# Changing a minibinder against a SirA family protein

A cysteine, followed directly by a proline, sits in a loop at the binding site of our target, a SirA family protein from Pseudomonadota. Helices supply most of the remaining surface. All structures and outcomes here come from computation, and none from measurement.

Target: MAEYTLDARRLLCPLPVIRVQTRVAELMPGDTLRVHCTDPGALLDIPAWCRVHGHRVLESHQDAGEVSLVILIQTNEATTR

Starting binder, 87 residues: SRKEAKKVYKELKNLLKGKVTGKDARNALKKVRKLVEKYEDKDAKKLFKFLEELLEFMIKEAGEFDVAAMKSFLQRLINFIKIFFLQ

In silico complex, binder last:
């Protein structure tokens, strides 16, 4: 189980989700990904993307121009074992 | 083609100038779906599936007549076209 970080600040929706999709394809079930965004639309988009793809949002936080979320990877996106 | 994508892009930009409803957003999705299916980009297809689910969620939560929400969704479609078909 590993923890990773993704900087998606100063990207307008849906760009943060695109970055999440690309990054998650490199991760394994049990990994976590902390995503930093500035577009508050990411608080809607990223959880919805996670729901569609079988991942879990563990945390979300919004503070003065920044948004962060922590995603628990629960399915394989890029490879099958 | 790029020309087809540019045409859809401009149509959606013009739609933003007026009142946007859930019906308008669904129709916009149908036009963008044709672009996604024609060019068979796997990453674009995955992202587009998310956008389809997002619209239905937004309609359920905000209502199909919430103009601000529908414009917000339409802007996401416009940005998606720009990223995958115009760059």
């Amino acid at each position: 189980m590993a923890e990773y970080t993704l900087d998606a600040r100063r990207l307008l929706c849906p760009l943060p989700v695109i970055r999440v999709q690309t990054r998650v394809a490199e991760l394994m079930p049990g990994d976590t990904l902390r995503v930093h965004c500035t577009d508050p639309g990411a608080l809607l988009d990223i959880p919805a993307w996670c729901r569609v793809h079988g991942h879990r949002v563990l945390e979300s936080h919004q503070d003065a121009g920044e948004v962060s979320l922590v995603i628990l990877i629960q399915t394989n996106e890029a490879t099958t074992r | 083609s790029r020309k087809e994508a540019k045409k859809v892009y401009k149509e959606l930009k013009n739609l933003l100038k007026g009142k946007v409803t859930g019906k308008d957003a669904r129709n916009a999705l149908k036009k963008v779906r044709k672009l996604v299916e024609k060019y068979e980009d796997k990453d674009a297809k995955k992202l587009f599936k998310f956008l389809e689910e997002l619209l239905e969620f937004m309609i359920k939560e905000a209502g199909e007549f919430d103009v601000a929400a529908m414009k917000s969704f339409l802007q996401r479609l416009i940005n998606f076209i720009k990223i995958f078909f115009l760059q």

The binder faces the target with helices 3 and 4. Each variant is made from, and compared with, the best design so far, called the reference. Changes always refer to binder residues.

## F50A+R76Y

F50, in helix 3, rests against target V17, D45, A48 and W49. R76, in helix 4, touches target C13 and forms a salt bridge with D45. What do alanine and tyrosine do here?

Result: The modelled interaction gets weaker, with no reliable placement of the binder. Lost ring packing, lost charge or both could be responsible.

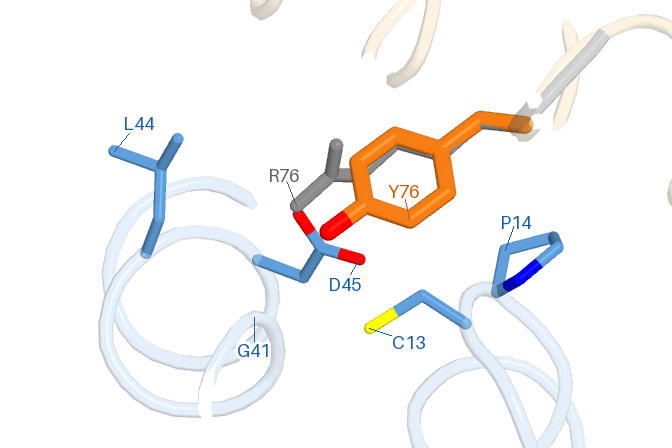
R76Y overlaid on the earlier pose near target C13 and D45, with the old side chain gray, the new one orange and target residues blue. Dashes in these pictures mark polar contacts in a single prediction; some don't hold up in repeat predictions, and the text doesn't count them.

## R76V+F80E

R76 pairs with target D45, while F80, also in helix 4, has no consistent contact. How do valine and glutamate fare?

Result: The variant comes out behind in the prediction, and its pose is uncertain. Valine cannot form the salt bridge, though F80E may also contribute.

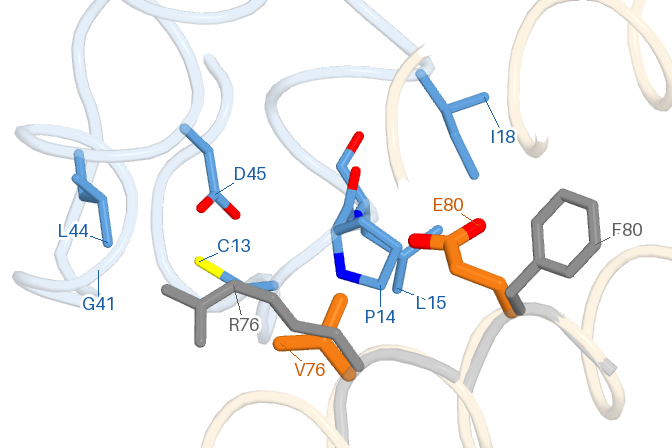
R76V+F80E overlaid on the earlier pose near target P14, I18 and D45.

## F84T

F84, late in helix 4, lies against target I18. What happens with a small polar residue?

Result: The modelled interaction weakens, and no dependable pose emerges. Threonine probably offers too little nonpolar surface to cover the isoleucine.

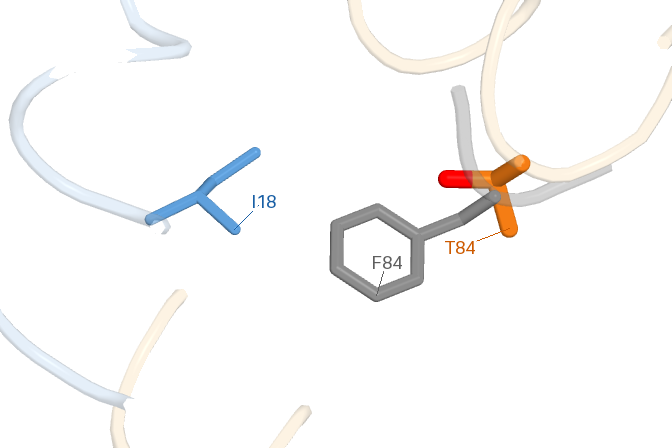
F84T overlaid on the earlier pose beside target I18.

## D43E+F50Q+E53D+R76H

In helix 3, D43 grazes target Q21, F50 covers the patch around W49, and E53 touches V52. R76 pairs with target D45. What do these changes do together?

Result: They fall behind in the prediction, leaving the pose unresolved. Glutamine is polar and histidine is short and mostly uncharged, so either might disrupt the interface.

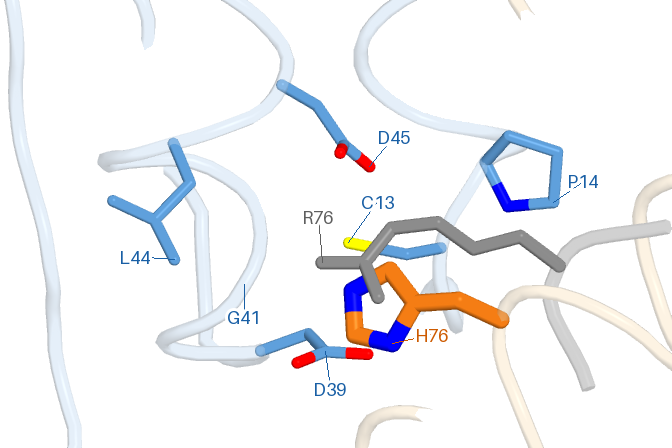
R76H near target C13, G41 and D45.

## F57E

F57, in helix 3, leans on target L44. What follows when an acid replaces the ring?

Result: The modelled interaction gets much stronger, and this variant becomes the reference. E57 forms a salt bridge with target R51, and binder N79 gains contact with target L12. A complementary charge apparently suits this spot better than a ring.

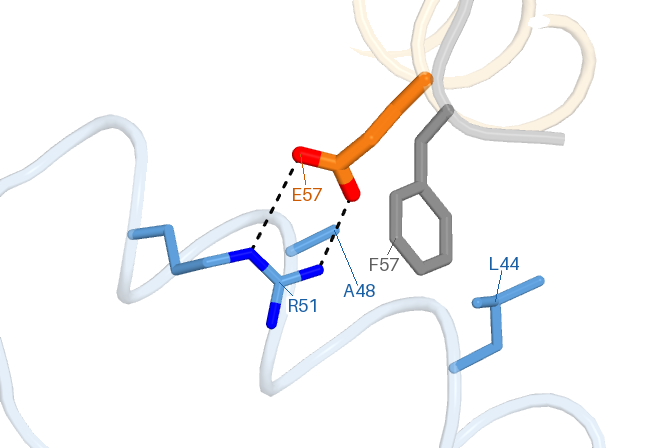
F57E beside target L44, A48 and R51.

## R76Y

In this reference, R76 touches target C13 and P14, hydrogen-bonds to the G41 backbone and pairs with D45. How does tyrosine alone compare?

Result: It comes out far behind in the prediction, without a reliable pose. Tyrosine can donate a hydrogen bond, but the site seems to need arginine's positive charge and flexible reach.

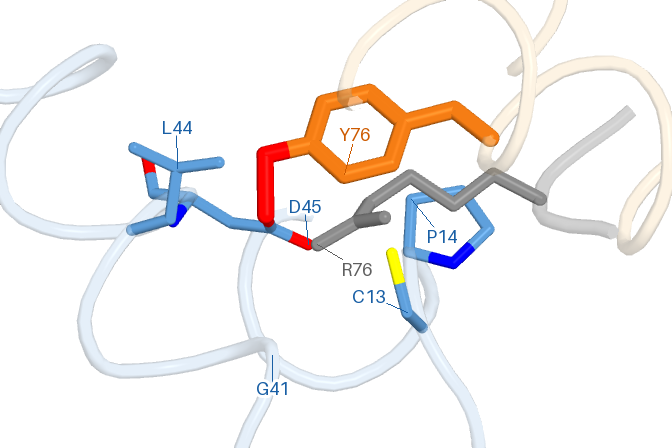
R76Y near target C13, G41 and D45.

## K46A+F84Y

K46, in helix 3, only brushes target Q21, and F84 rests on target I18. What comes of trimming the lysine and adding a hydroxyl to the ring?

Result: The modelled interaction is much weaker. A46 still brushes Q21, while Y84 scarcely reaches I18. The hydroxyl may fit poorly against this nonpolar surface, but the two effects cannot be separated.

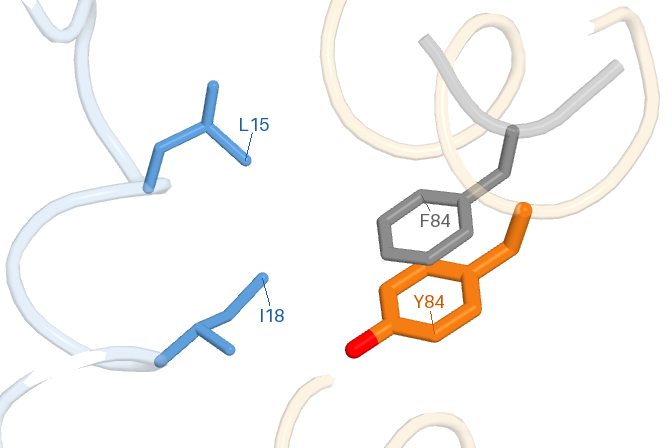
F84Y beside target L15 and I18.

## K46Q+E53I+E57K+N79M

K46 grazes target Q21, E53 touches V52, and E57 pairs with R51. In helix 4, N79 touches target L12 and hydrogen-bonds to the C13 backbone. How does this combination perform?

Result: The prediction puts it far behind and gives no trustworthy pose. Lysine could repel R51, and methionine cannot reproduce asparagine's hydrogen bond, though neither change is tested alone.

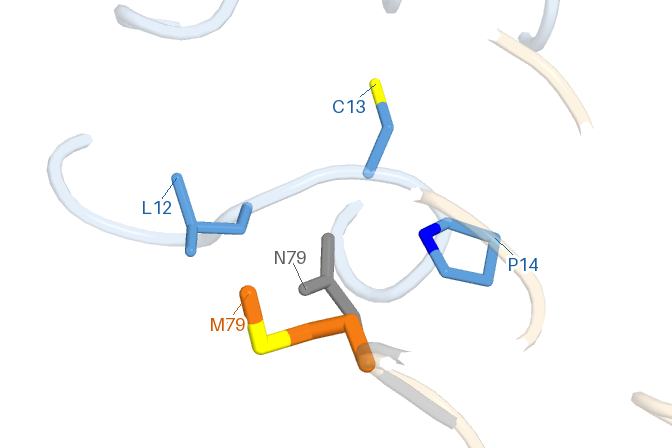
N79M overlaid on the earlier pose near target L12, C13 and P14.

## L54I+R76Y

L54, in helix 3, sits against target L44, and R76 bonds with target G41 and D45. What happens with isoleucine and tyrosine?

Result: The modelled interaction weakens sharply, and the binder's placement is uncertain. R76Y alone also causes a large drop, so this says little about L54I.

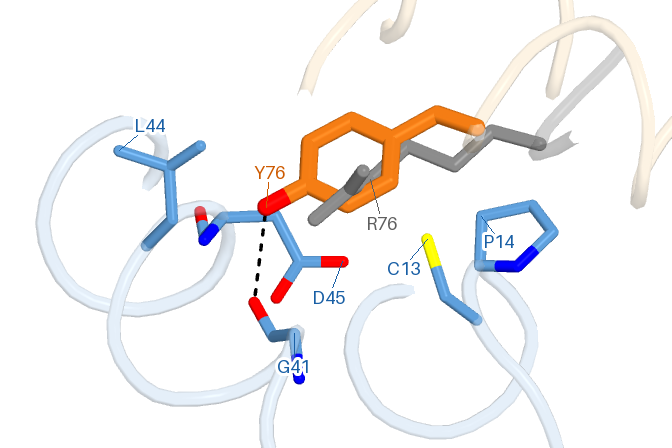
R76Y near target G41, L44 and D45.

## F50Y

F50 nestles among target V17, D45, A48 and W49. What difference does one hydroxyl make?

Result: The variant lands far behind in the prediction, with no settled pose. The patch may lack room for the hydroxyl, or bury it without a suitable partner.

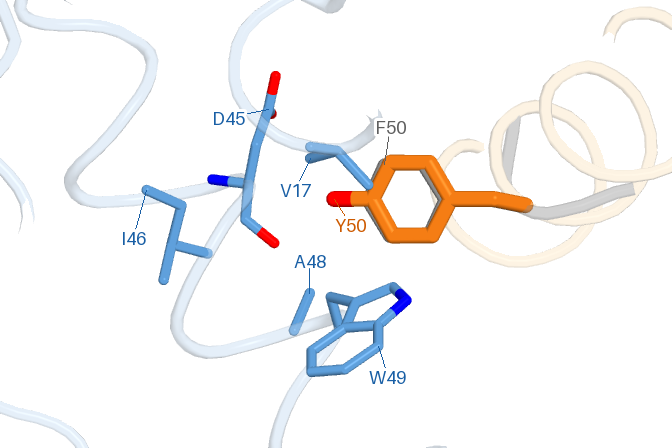
F50Y overlaid on the earlier pose among target V17, D45, A48 and W49.

## R76I

R76 combines packing on target C13 and P14 with polar bonds to G41 and D45. How does a purely hydrophobic side chain do?

Result: The modelled interaction gets much weaker, and no pose is reliable. Isoleucine makes neither polar bond, which suggests that packing alone is insufficient here.

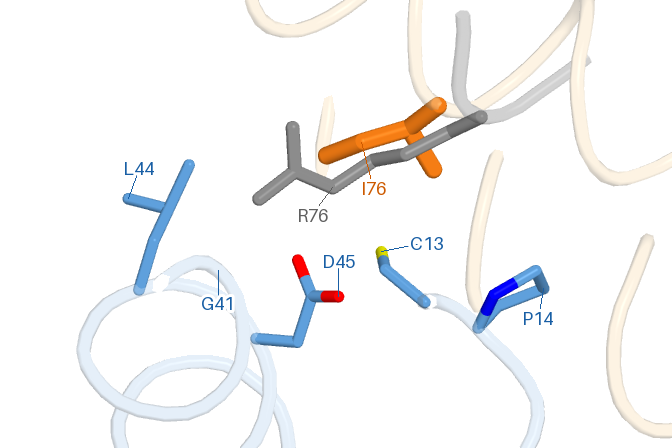
R76I near target C13, P14, G41 and D45.

## R33K+E53M

R33, in helix 2, has no consistent target contact, while E53 touches target V52. What do lysine and methionine bring?

Result: This pair comes out ahead in the prediction and becomes the reference, retaining F57E. K33 stays off the target, while M53 covers both A48 and V52. Methionine plausibly suits these nonpolar residues better than glutamate does, although its effect is not isolated.

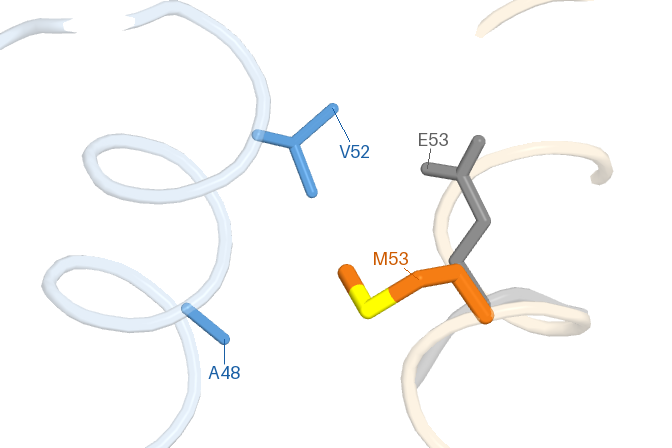
E53M beside target A48 and V52.

## L47G+L55R+F65N+F80L

L47, in helix 3, lies against target P14, V17 and I18. L55 in the same helix, F65 in a loop and F80 make no consistent target contact. What is the combined effect?

Result: The modelled interaction gets stronger, and these changes all join the reference. G47 just grazes target I18, L80 brushes P14 and I18, and R55 and N65 remain off the target.

Nearby, binder D43 now touches I18, K46 hydrogen-bonds to T22, and F50 reaches P14. Binder F50 loses A48, and M58 loses L44. Removing bulk may let helix 3 settle differently, but no single change can take the credit.

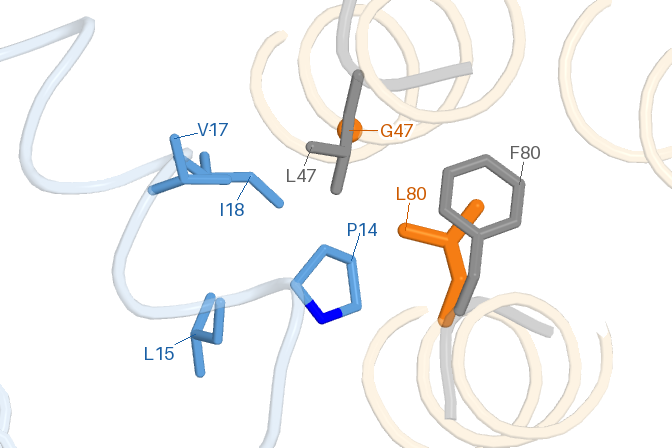
L47G+F80L near target P14, L15, V17 and I18.

## L54M+R76F+I83W+F84D

L54 touches target L44, and R76 bonds with G41 and D45. In helix 4, I83 rests on target L15, and F84 on L15 and I18. How does this set compare?

Result: It trails far behind in the prediction, with an uncertain pose. Losing arginine and putting an acid against nonpolar residues are both likely costs; the roles of L54M and I83W are unclear.

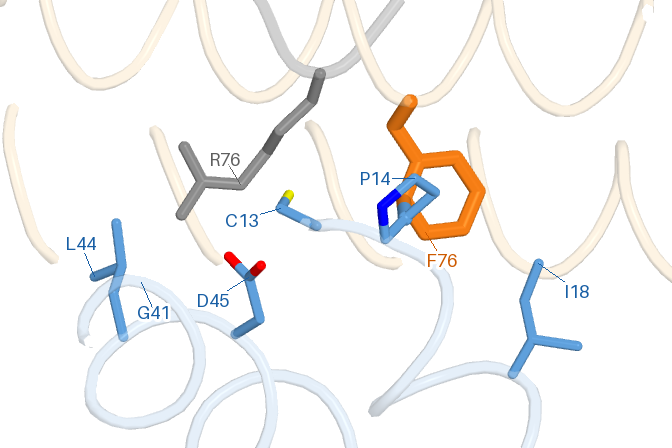
R76F near target C13, G41 and D45.

## E64P

E64 lies in a binder loop, with no regular target contact. What does a rigid proline do?

Result: The modelled interaction is about the same, so the reference stays. P64 also remains off the target, and the loop appears to tolerate it.

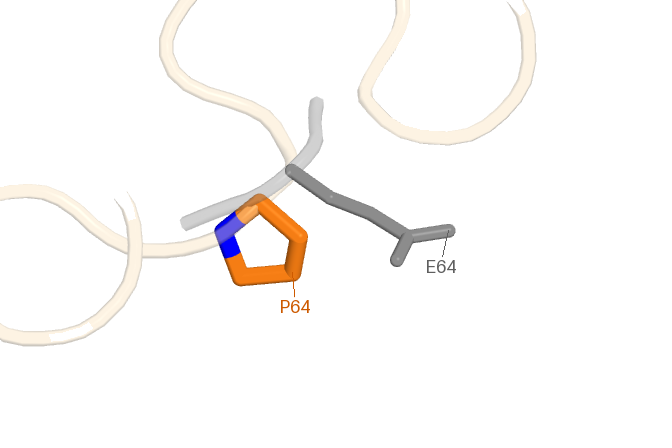
E64P, with no target residue close enough to draw.

## Y9K

Y9, in helix 1, makes no lasting target contact. What happens when it becomes lysine?

Result: The prediction is essentially level, and the change is not kept. K9 is likewise away from the interface, which probably explains the lack of effect.

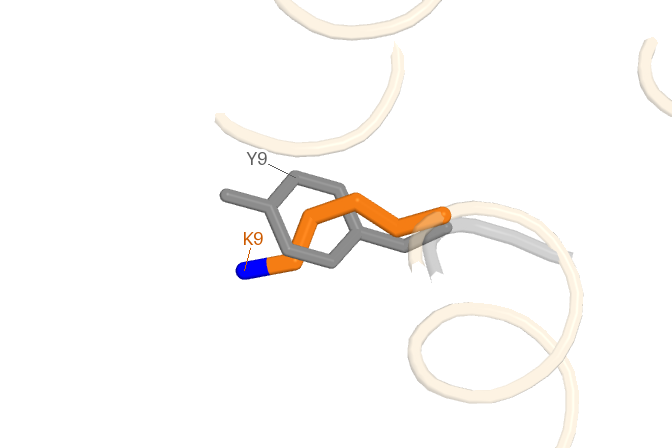
Y9K, with no target residue near enough to show.

## The final design

The best design carries R33K+L47G+E53M+L55R+F57E+F65N+F80L. It comes out far ahead of the start in the prediction, with a confidently modelled interface.

Final binder: SRKEAKKVYKELKNLLKGKVTGKDARNALKKVKKLVEKYEDKDAKKGFKFLEMLREEMIKEAGENDVAAMKSFLQRLINLIKIFFLQ

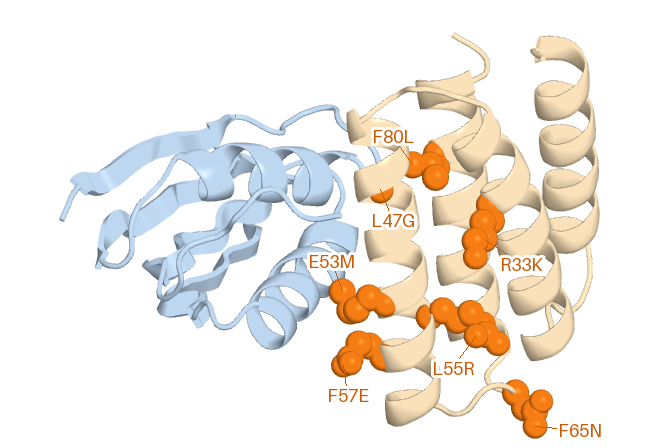
The final complex, with the target pale blue, the binder pale orange and side chains that differ from the start as orange spheres.

## What this target wants

The predictions favor arginine at binder position 76, pairing with target D45 and hydrogen-bonding to the G41 backbone. Binder N79 adds a hydrogen bond to the target C13 backbone, and K46 one to T22, though neither is tested alone.

They also favor phenylalanine at binder position 50, against target P14, V17, D45 and W49, and at 84, against L15 and I18. Nonpolar binder residues extend the packing: L51 on target P14, M53 on A48 and V52, L54 on L44, and I83 on L15. Glycine at 47 belongs to a favorable combination, but its own contribution is unknown.

At binder position 57, glutamate is strongly favored over phenylalanine. Its salt bridge with target R51 appears when it is introduced, but is not among the final design's modelled contacts.

The predictions argue against replacing R76 with an uncharged residue, adding a hydroxyl to F50, or making position 84 smaller or more polar.